Client: The target is a WYL domain-containing protein from Geomonas, possibly just one domain of it: MATNKAEQIKEIVKASIWATPSVADQPSVRLVRWSVMQTTEGHQHFVGYNVDGREGRVSTEIQCFNPKTAQGLTRSGRIYQLVGPAGHDSDGLWVWNNLANARKLQWWDVTEEFQRLLRDEAE

The starting binder is a nanobody: QVQLQESGGGLVAAGGSLRLSCAASGNISGIAEMGWYRQAPGKERELVASITIDGGTNYADSVKGRFTISRDNAKNTVYLAMASLKPEDTAVYYCAAKLLLSDSPDGPDFIQERYWGQGTQVTVSS

Backbone model:
Amino acid sequence: MATNKAEQIKEIVKASIWATPSVADQPSVRLVRWSVMQTTEGHQHFVGYNVDGREGRVSTEIQCFNPKTAQGLTRSGRIYQLVGPAGHDSDGLWVWNNLANARKLQWWDVTEEFQRLLRDEAE
Amino acid sequence: QVQLQESGGGLVAAGGSLRLSCAASGNISGIAEMGWYRQAPGKERELVASITIDGGTNYADSVKGRFTISRDNAKNTVYLAMASLKPEDTAVYYCAAKLLLSDSPDGPDFIQERYWGQGTQVTVSS
Repeated sequence: MATNKAEQIKEIVKASIWATPSVADQPSVRLVRWSVMQTTEGHQHFVGYNVDGREGRVSTEIQCFNPKTAQGLTRSGRIYQLVGPAGHDSDGLWVWNNLANARKLQWWDVTEEFQRLLRDEAE
Repeated sequence: QVQLQESGGGLVAAGGSLRLSCAASGNISGIAEMGWYRQAPGKERELVASITIDGGTNYADSVKGRFTISRDNAKNTVYLAMASLKPEDTAVYYCAAKLLLSDSPDGPDFIQERYWGQGTQVTVSS
């Protein structure tokens, strides 16, 4: 199956940021009213509302985060674009709470750390 | 796909009672929560009551003490017992189901999917 121009553009952006193999076959997610949760094992997850898919969403573990672009690469290979201010999206939090309860995770909100990174880059 | 079928709406005098039912069918294994929302003309849809699969309940302040949500897990049906009805309870009542799903087998971000019934009219006359 041939790749299209939109996928090629995503690959170039990805390669210039992380210098890793292409994620052209994997979609990006624009997340609003986002939060970040950390587990006791040190894994961090984006939580929020996926604007394009119109659903609450929780990412796989964050692998790296670029505060200049507000983009995070997650273990699934997806790029999460954080859009607008951090928040507490009820649909995203619903997903997180159910997942954390089912897996018996201990966790805490680390959103402020990411907000600090974003504020520092804006200066 | 999940289908939700509401029943039990109608016209009732103020102070009266109604019992709404919502039966879920289809691919129901992912349902983690069911509930009732309502929408009066010109207003946004608002939560009335919800119940999780483990029995936790949540109620809007405006209905606490008057409405009771319950669930029959064997029938995948939730009920809303409405007592001491007021004219301001007049609305279309929608059943909703929230599912916790992985968005693909190979890249399992987790998402909420929400399904709605078609709605049932409740009219409370003064």

With each chain numbered sequentially, where does the binder sit?

Consultant: Mostly its CDR3 loop does the touching, spanning a helical patch around target Trp94 and a strand carrying target Arg57, with Arg78 nearby. All structures and binding effects here are computational predictions, with no experimental measurements behind them.

Client: Each trial changes the best binder so far, the parent. What about Glu33Asp, Leu99Gly and Asp103Glu?

Consultant: Predicted binding is reduced, and the variant cannot be placed reliably. In the parent, Glu33 hydrogen-bonds to target Trp94, binder Leu99 grazes that ring, and Asp103 forms salt bridges with target Arg57 and Arg78. Both acid swaps keep the charge but alter its reach, which may matter.

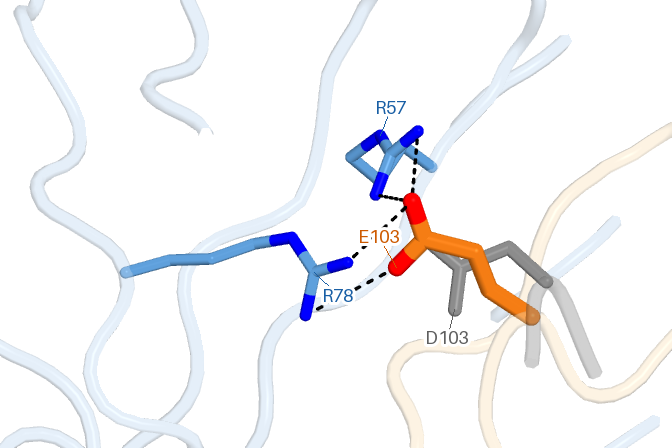
Asp103Glu beside target Arg57 and Arg78, with the old side chain gray, the new one orange and target residues blue. Each close-up shows one of several predicted models, with close polar atoms joined by dashes; the text counts only contacts that most of the models share.

Client: And Ala32Phe with Ser102Ala?

Consultant: This pair improves predicted binding and becomes the parent. In CDR1, Ala32 reaches only target Trp94, whereas Phe32 also lies against Lys5, Gln8, Ile9, Ile12 and Asn98, plausibly filling space between helices. Ser102 has no lasting contact, but Ala102 touches target Val13 and its backbone hydrogen-bonds to Ser16. Either change could contribute.

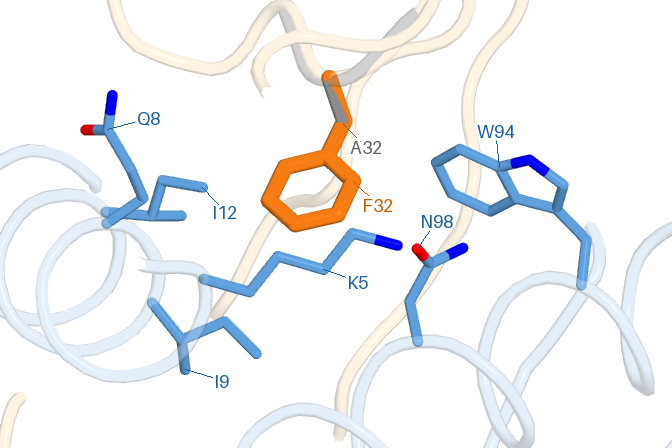
Ala32Phe among target Lys5, Gln8, Ile9, Ile12, Trp94 and Asn98, with the old binder overlaid on the new pose.

Client: How do Ala102Leu and Asp109His fare?

Consultant: Predicted binding is greatly reduced, with no dependable pose. Asp109 pairs with target Arg57 and Arg78 and hydrogen-bonds to Tyr80 and the Thr60 backbone. Histidine lacks its negative charge, while leucine may crowd the spot where Ala102 meets target Val13 and Ser16.

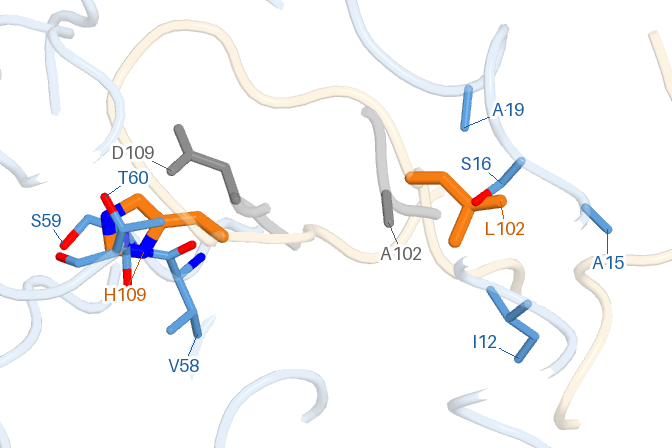
Asp109His and Ala102Leu, overlaid on the parent's pose, near target Ser16, Ser59 and Thr60.

Client: What about binder Leu99Ile with Ser104Leu?

Consultant: They sharply reduce predicted binding, leaving the placement uncertain. The original residues only brush target Trp94 and Val13, respectively, so lost contacts explain little. Added bulk or branching might disturb the shape of CDR3.

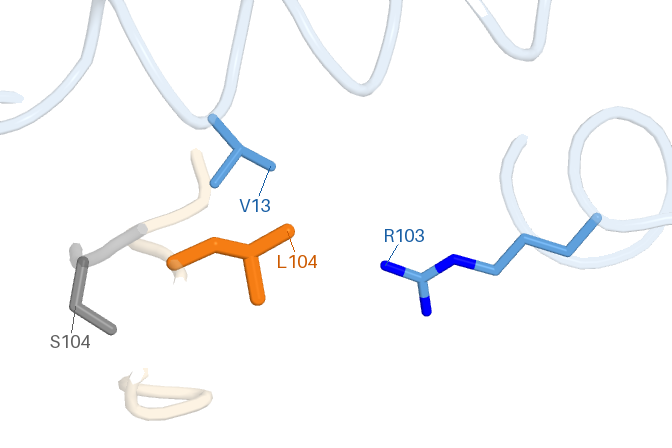
Ser104Leu, overlaid on the parent's pose, near target Val13 and Arg103.

Client: Asp54Gly, Leu100Asn and Gln112Tyr?

Consultant: Again predicted binding is much reduced, and no reliable pose emerges. Glycine removes a CDR2 salt bridge to target Lys5. Asparagine puts a polar group where Leu100 nestles among target Ile9, Ile12, Trp94 and Val95. Tyrosine adds bulk where Gln112 fits against target Asp91 and Trp94. Any of these could be responsible.

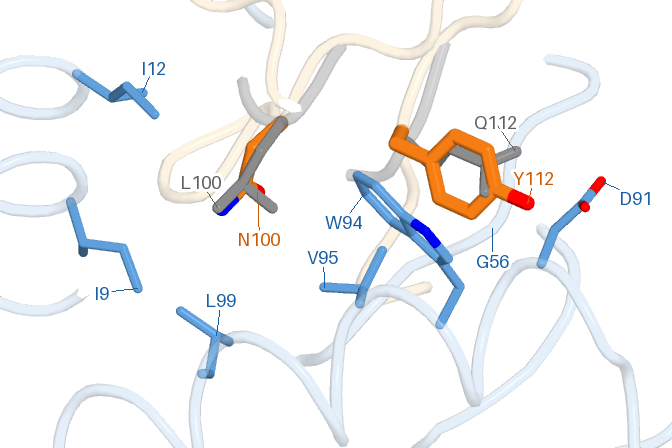
Gln112Tyr and Leu100Asn, overlaid on the parent's pose, near target Ile9, Ile12, Asp91 and Trp94.

Client: What happens with Phe110Ile and Arg114Asn?

Consultant: There is a large reduction in predicted binding, without a trustworthy pose. Phe110 rests against target Ile9, Val13 and Leu99 while its backbone pairs with Val58. Isoleucine is hydrophobic too, but may not reach as far. Asparagine also gives up Arg114's salt bridge to target Asp91.

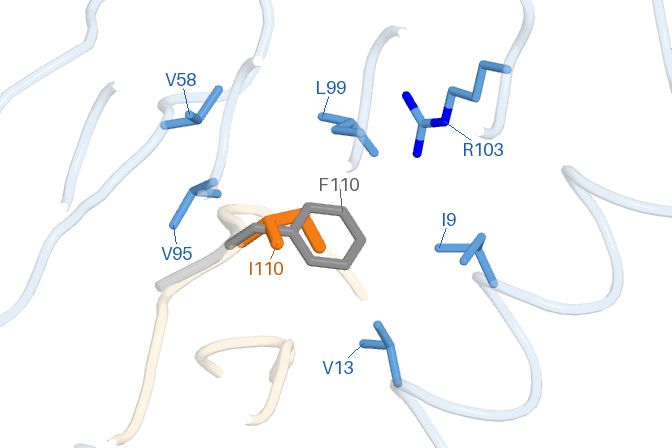
Phe110Ile among target Ile9, Val13, Val58 and Leu99.

Client: And Phe32Lys with Gln112Asn?

Consultant: Predicted binding is reduced, so the parent stays. The pose shifts, Lys32 retains only target Trp94 and Asn98 of the ring's partners, and Leu100 loses target Ile9 and Ile12. Asn112 keeps the backbone pairing with target Gly56 and adds hydrogen bonds to Gly56 and Asp91, so the lost hydrophobic packing seems the likelier cause.

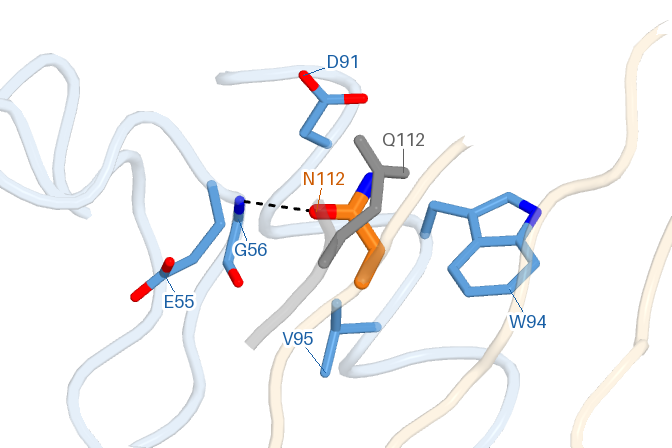
Gln112Asn beside target Gly56, Asp91, Trp94 and Val95.

Client: How about Ser104Ile, Phe110Leu and Ile111Trp?

Consultant: Together they leave predicted binding heavily reduced and the pose unresolved. Position 104 gains bulk near target Val13, and position 110 loses its aromatic ring. Tryptophan may also be too large where Ile111 lies across target Thr20, Glu55 and Arg57.

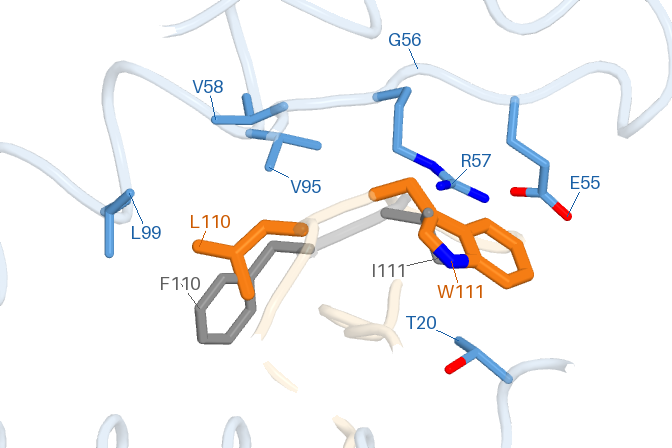
Phe110Leu and Ile111Trp near target Glu55, Arg57, Val58 and Leu99.

Client: Leu100Ile with Ser104Tyr?

Consultant: Predicted binding is strongly reduced, and the binder finds no convincing position. Isoleucine branches closer to the backbone than leucine, which could spoil the fit around target Trp94 and Val95. But this is also another failing variant with a larger residue at 104, so Ile100 may not be at fault.

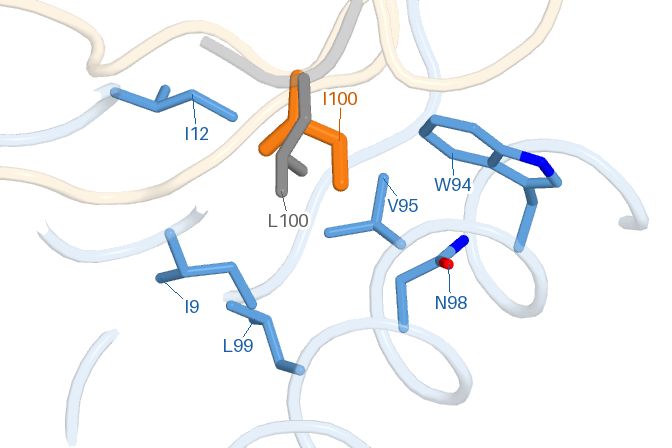
Leu100Ile, overlaid on the parent's pose, among target Ile9, Ile12, Trp94 and Val95.

Client: What do Gly107Tyr, Gln112Asn and Glu113Arg do?

Consultant: They improve predicted binding, and all are carried forward. Gly107 hardly meets the target, whereas Tyr107 leans on its Arg75 and Ser76. Arg113 hydrogen-bonds to the backbone of target Ala19, which glutamate only skims. Asn112 again adds bonds to target Gly56 and Asp91. Its presence here points further toward Lys32 as the earlier problem, though no change is isolated.

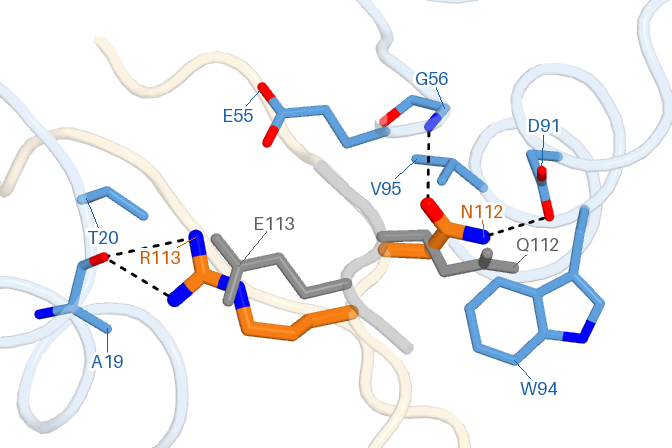
Gln112Asn and Glu113Arg near target Ala19, Glu55, Gly56 and Asp91.

Client: And Phe110Val with Ile111Val?

Consultant: Predicted binding is markedly reduced. Val111 keeps its contacts with target Glu55 and Arg57. Val110 still pairs with the target Val58 backbone and touches Val95 and Leu99, but no longer reaches Ile9 or Val13. Binder Ser29 and Phe32 also lose target Gln8. This suggests that the ring at 110 helps tie the target's strand and helices into one binding surface.

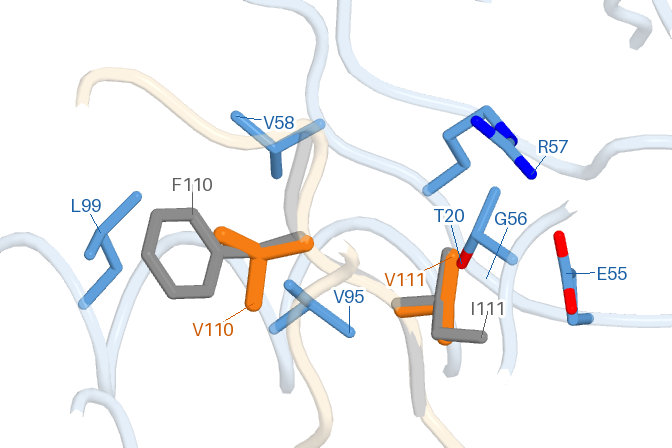
Phe110Val and Ile111Val beside target Glu55, Arg57, Val58, Val95 and Leu99.

Client: What about Ser29Asn and Leu100Gly?

Consultant: The reduction in predicted binding is large, and the pose is undetermined. Ser29 bonds to target Gln8 through its backbone, which asparagine could in principle also do. Glycine strips away the side chain covering target Ile12, Trp94 and Val95, making it the more natural suspect.

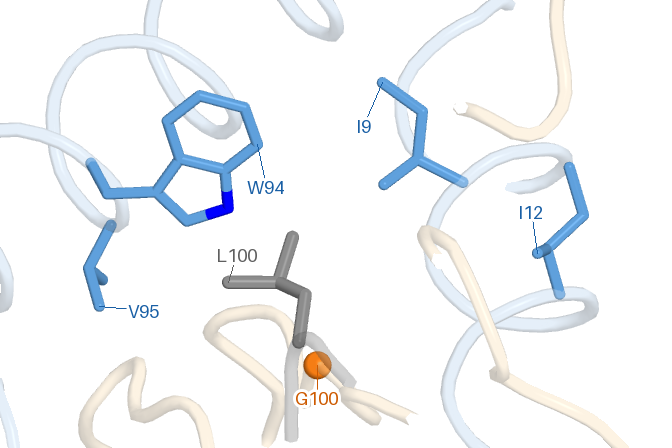
Leu100Gly near target Ile9, Ile12, Trp94 and Val95.

Client: Asp103Leu, Asp109Tyr and Ile111Leu?

Consultant: These greatly reduce predicted binding and yield no credible pose. Both aspartates pair with target Arg57 and Arg78, and neither replacement can balance those positive charges. That probably outweighs the subtler reshaping of Ile111 against target Glu55 and Arg57.

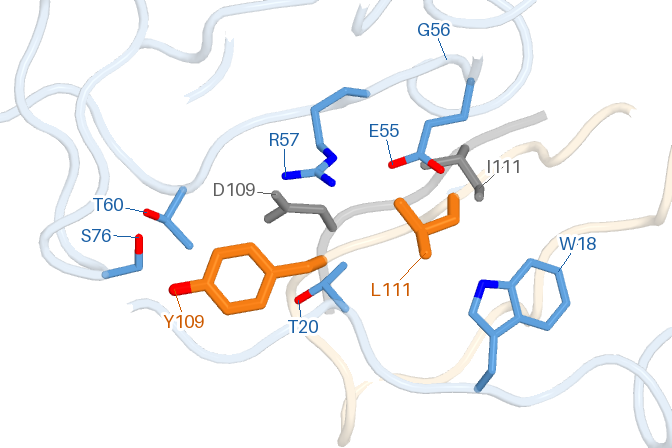
Asp109Tyr and Ile111Leu near target Glu55, Arg57 and Thr60.

Client: How do Phe110Glu and Arg113Tyr turn out?

Consultant: Predicted binding is sharply reduced, with the placement unclear. Glutamate brings a charge to the spot among target Ile9, Val13 and Leu99, where burying it should be costly. Tyrosine also replaces the arginine that bonds to target Ala19.

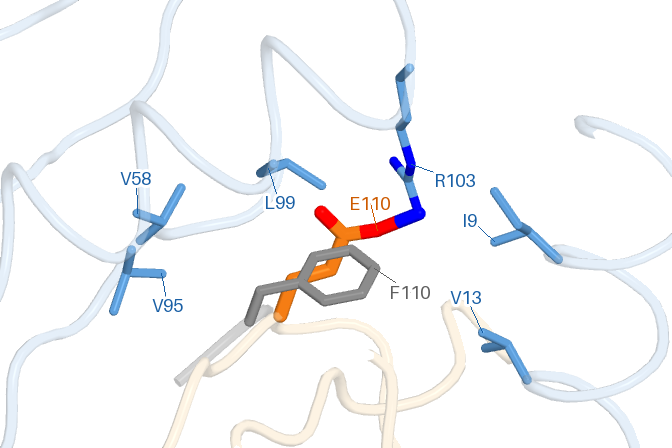
Phe110Glu among target Ile9, Val13, Val58 and Leu99.

Client: And Asp103Leu with Asp109Ile?

Consultant: Once more predicted binding is much reduced, with no reliable pose. Binder Ile111 is intact this time, so replacing the aspartates is enough to do the damage. Hydrophobic side chains presumably leave target Arg57 and Arg78 without partners.

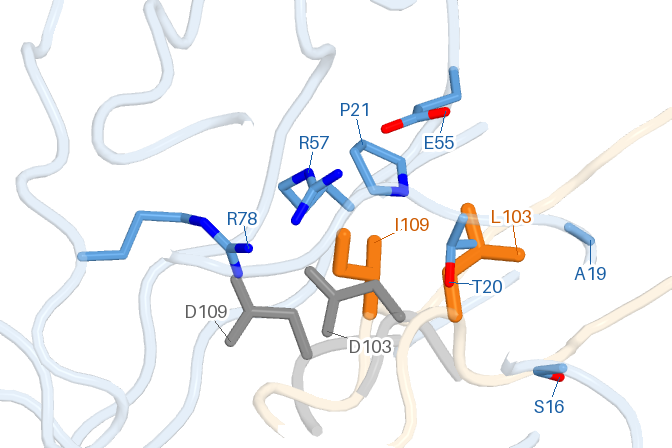
Asp109Ile and Asp103Leu, overlaid on the parent's pose, near target Arg57 and Arg78.

Client: What about Ser104Gly and Asp106Gly?

Consultant: Predicted binding is improved, and both are kept. Ser104 only grazes the target, but the Gly104 backbone hydrogen-bonds to its Ser16 and Ser22. Asp106 has no stable contact, and Gly106 merely brushes target Val13 and Ile17. Glycines may let the loop settle closer, consistent with the poor showing of variants bulkier at 104. Binder Asp103 gains a backbone bond to target Arg78, though it also approaches the like-charged Glu55.

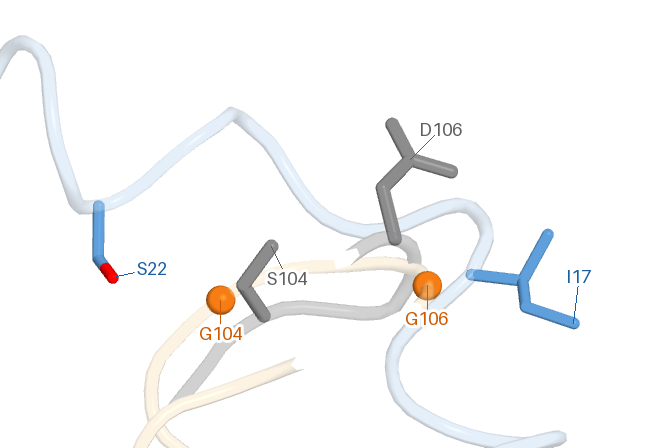
Ser104Gly and Asp106Gly near target Ile17 and Ser22.

Client: Which design is best overall?

Consultant: That one, with predicted binding greatly improved over the start and a confidently modelled interface. It carries Ala32Phe, Ser102Ala, Ser104Gly, Asp106Gly, Gly107Tyr, Gln112Asn and Glu113Arg.

Its sequence is: QVQLQESGGGLVAAGGSLRLSCAASGNISGIFEMGWYRQAPGKERELVASITIDGGTNYADSVKGRFTISRDNAKNTVYLAMASLKPEDTAVYYCAAKLLLADGPGYPDFINRRYWGQGTQVTVSS

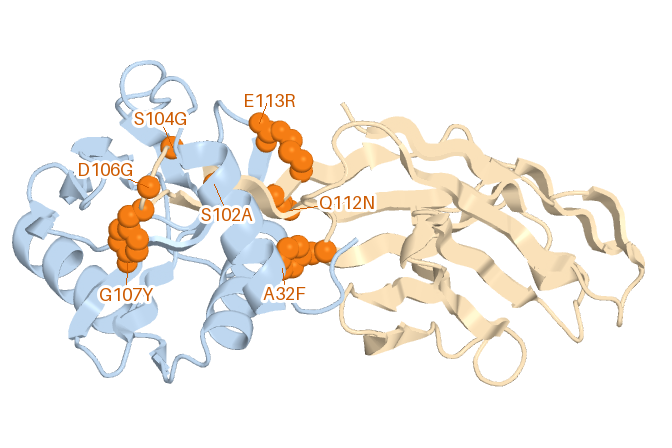
The final complex, with the target pale blue, the binder pale orange and side chains that differ from the start as orange spheres.

Client: So what does this target want from a binder?

Consultant: The predictions favor hydrophobic cover for its helices: Phe32 and Leu100 around target Ile9, Ile12 and Trp94, and Phe110 against target Ile9, Val13 and Leu99. They favor aspartates at 103 and 109 facing target Arg57 and Arg78, and backbone pairing from 110 and 112 to the target strand. Asn112 and Arg114 engage target Asp91, Arg113 ends up paired with target Glu55, and Tyr107 rests on target Arg75. Small residues suit 102, 104 and 106.

They disfavor replacing those aspartates, shrinking or charging the hydrophobic anchors, and adding bulk at 104. Because every trial combines changes, each preference for a single position remains an inference.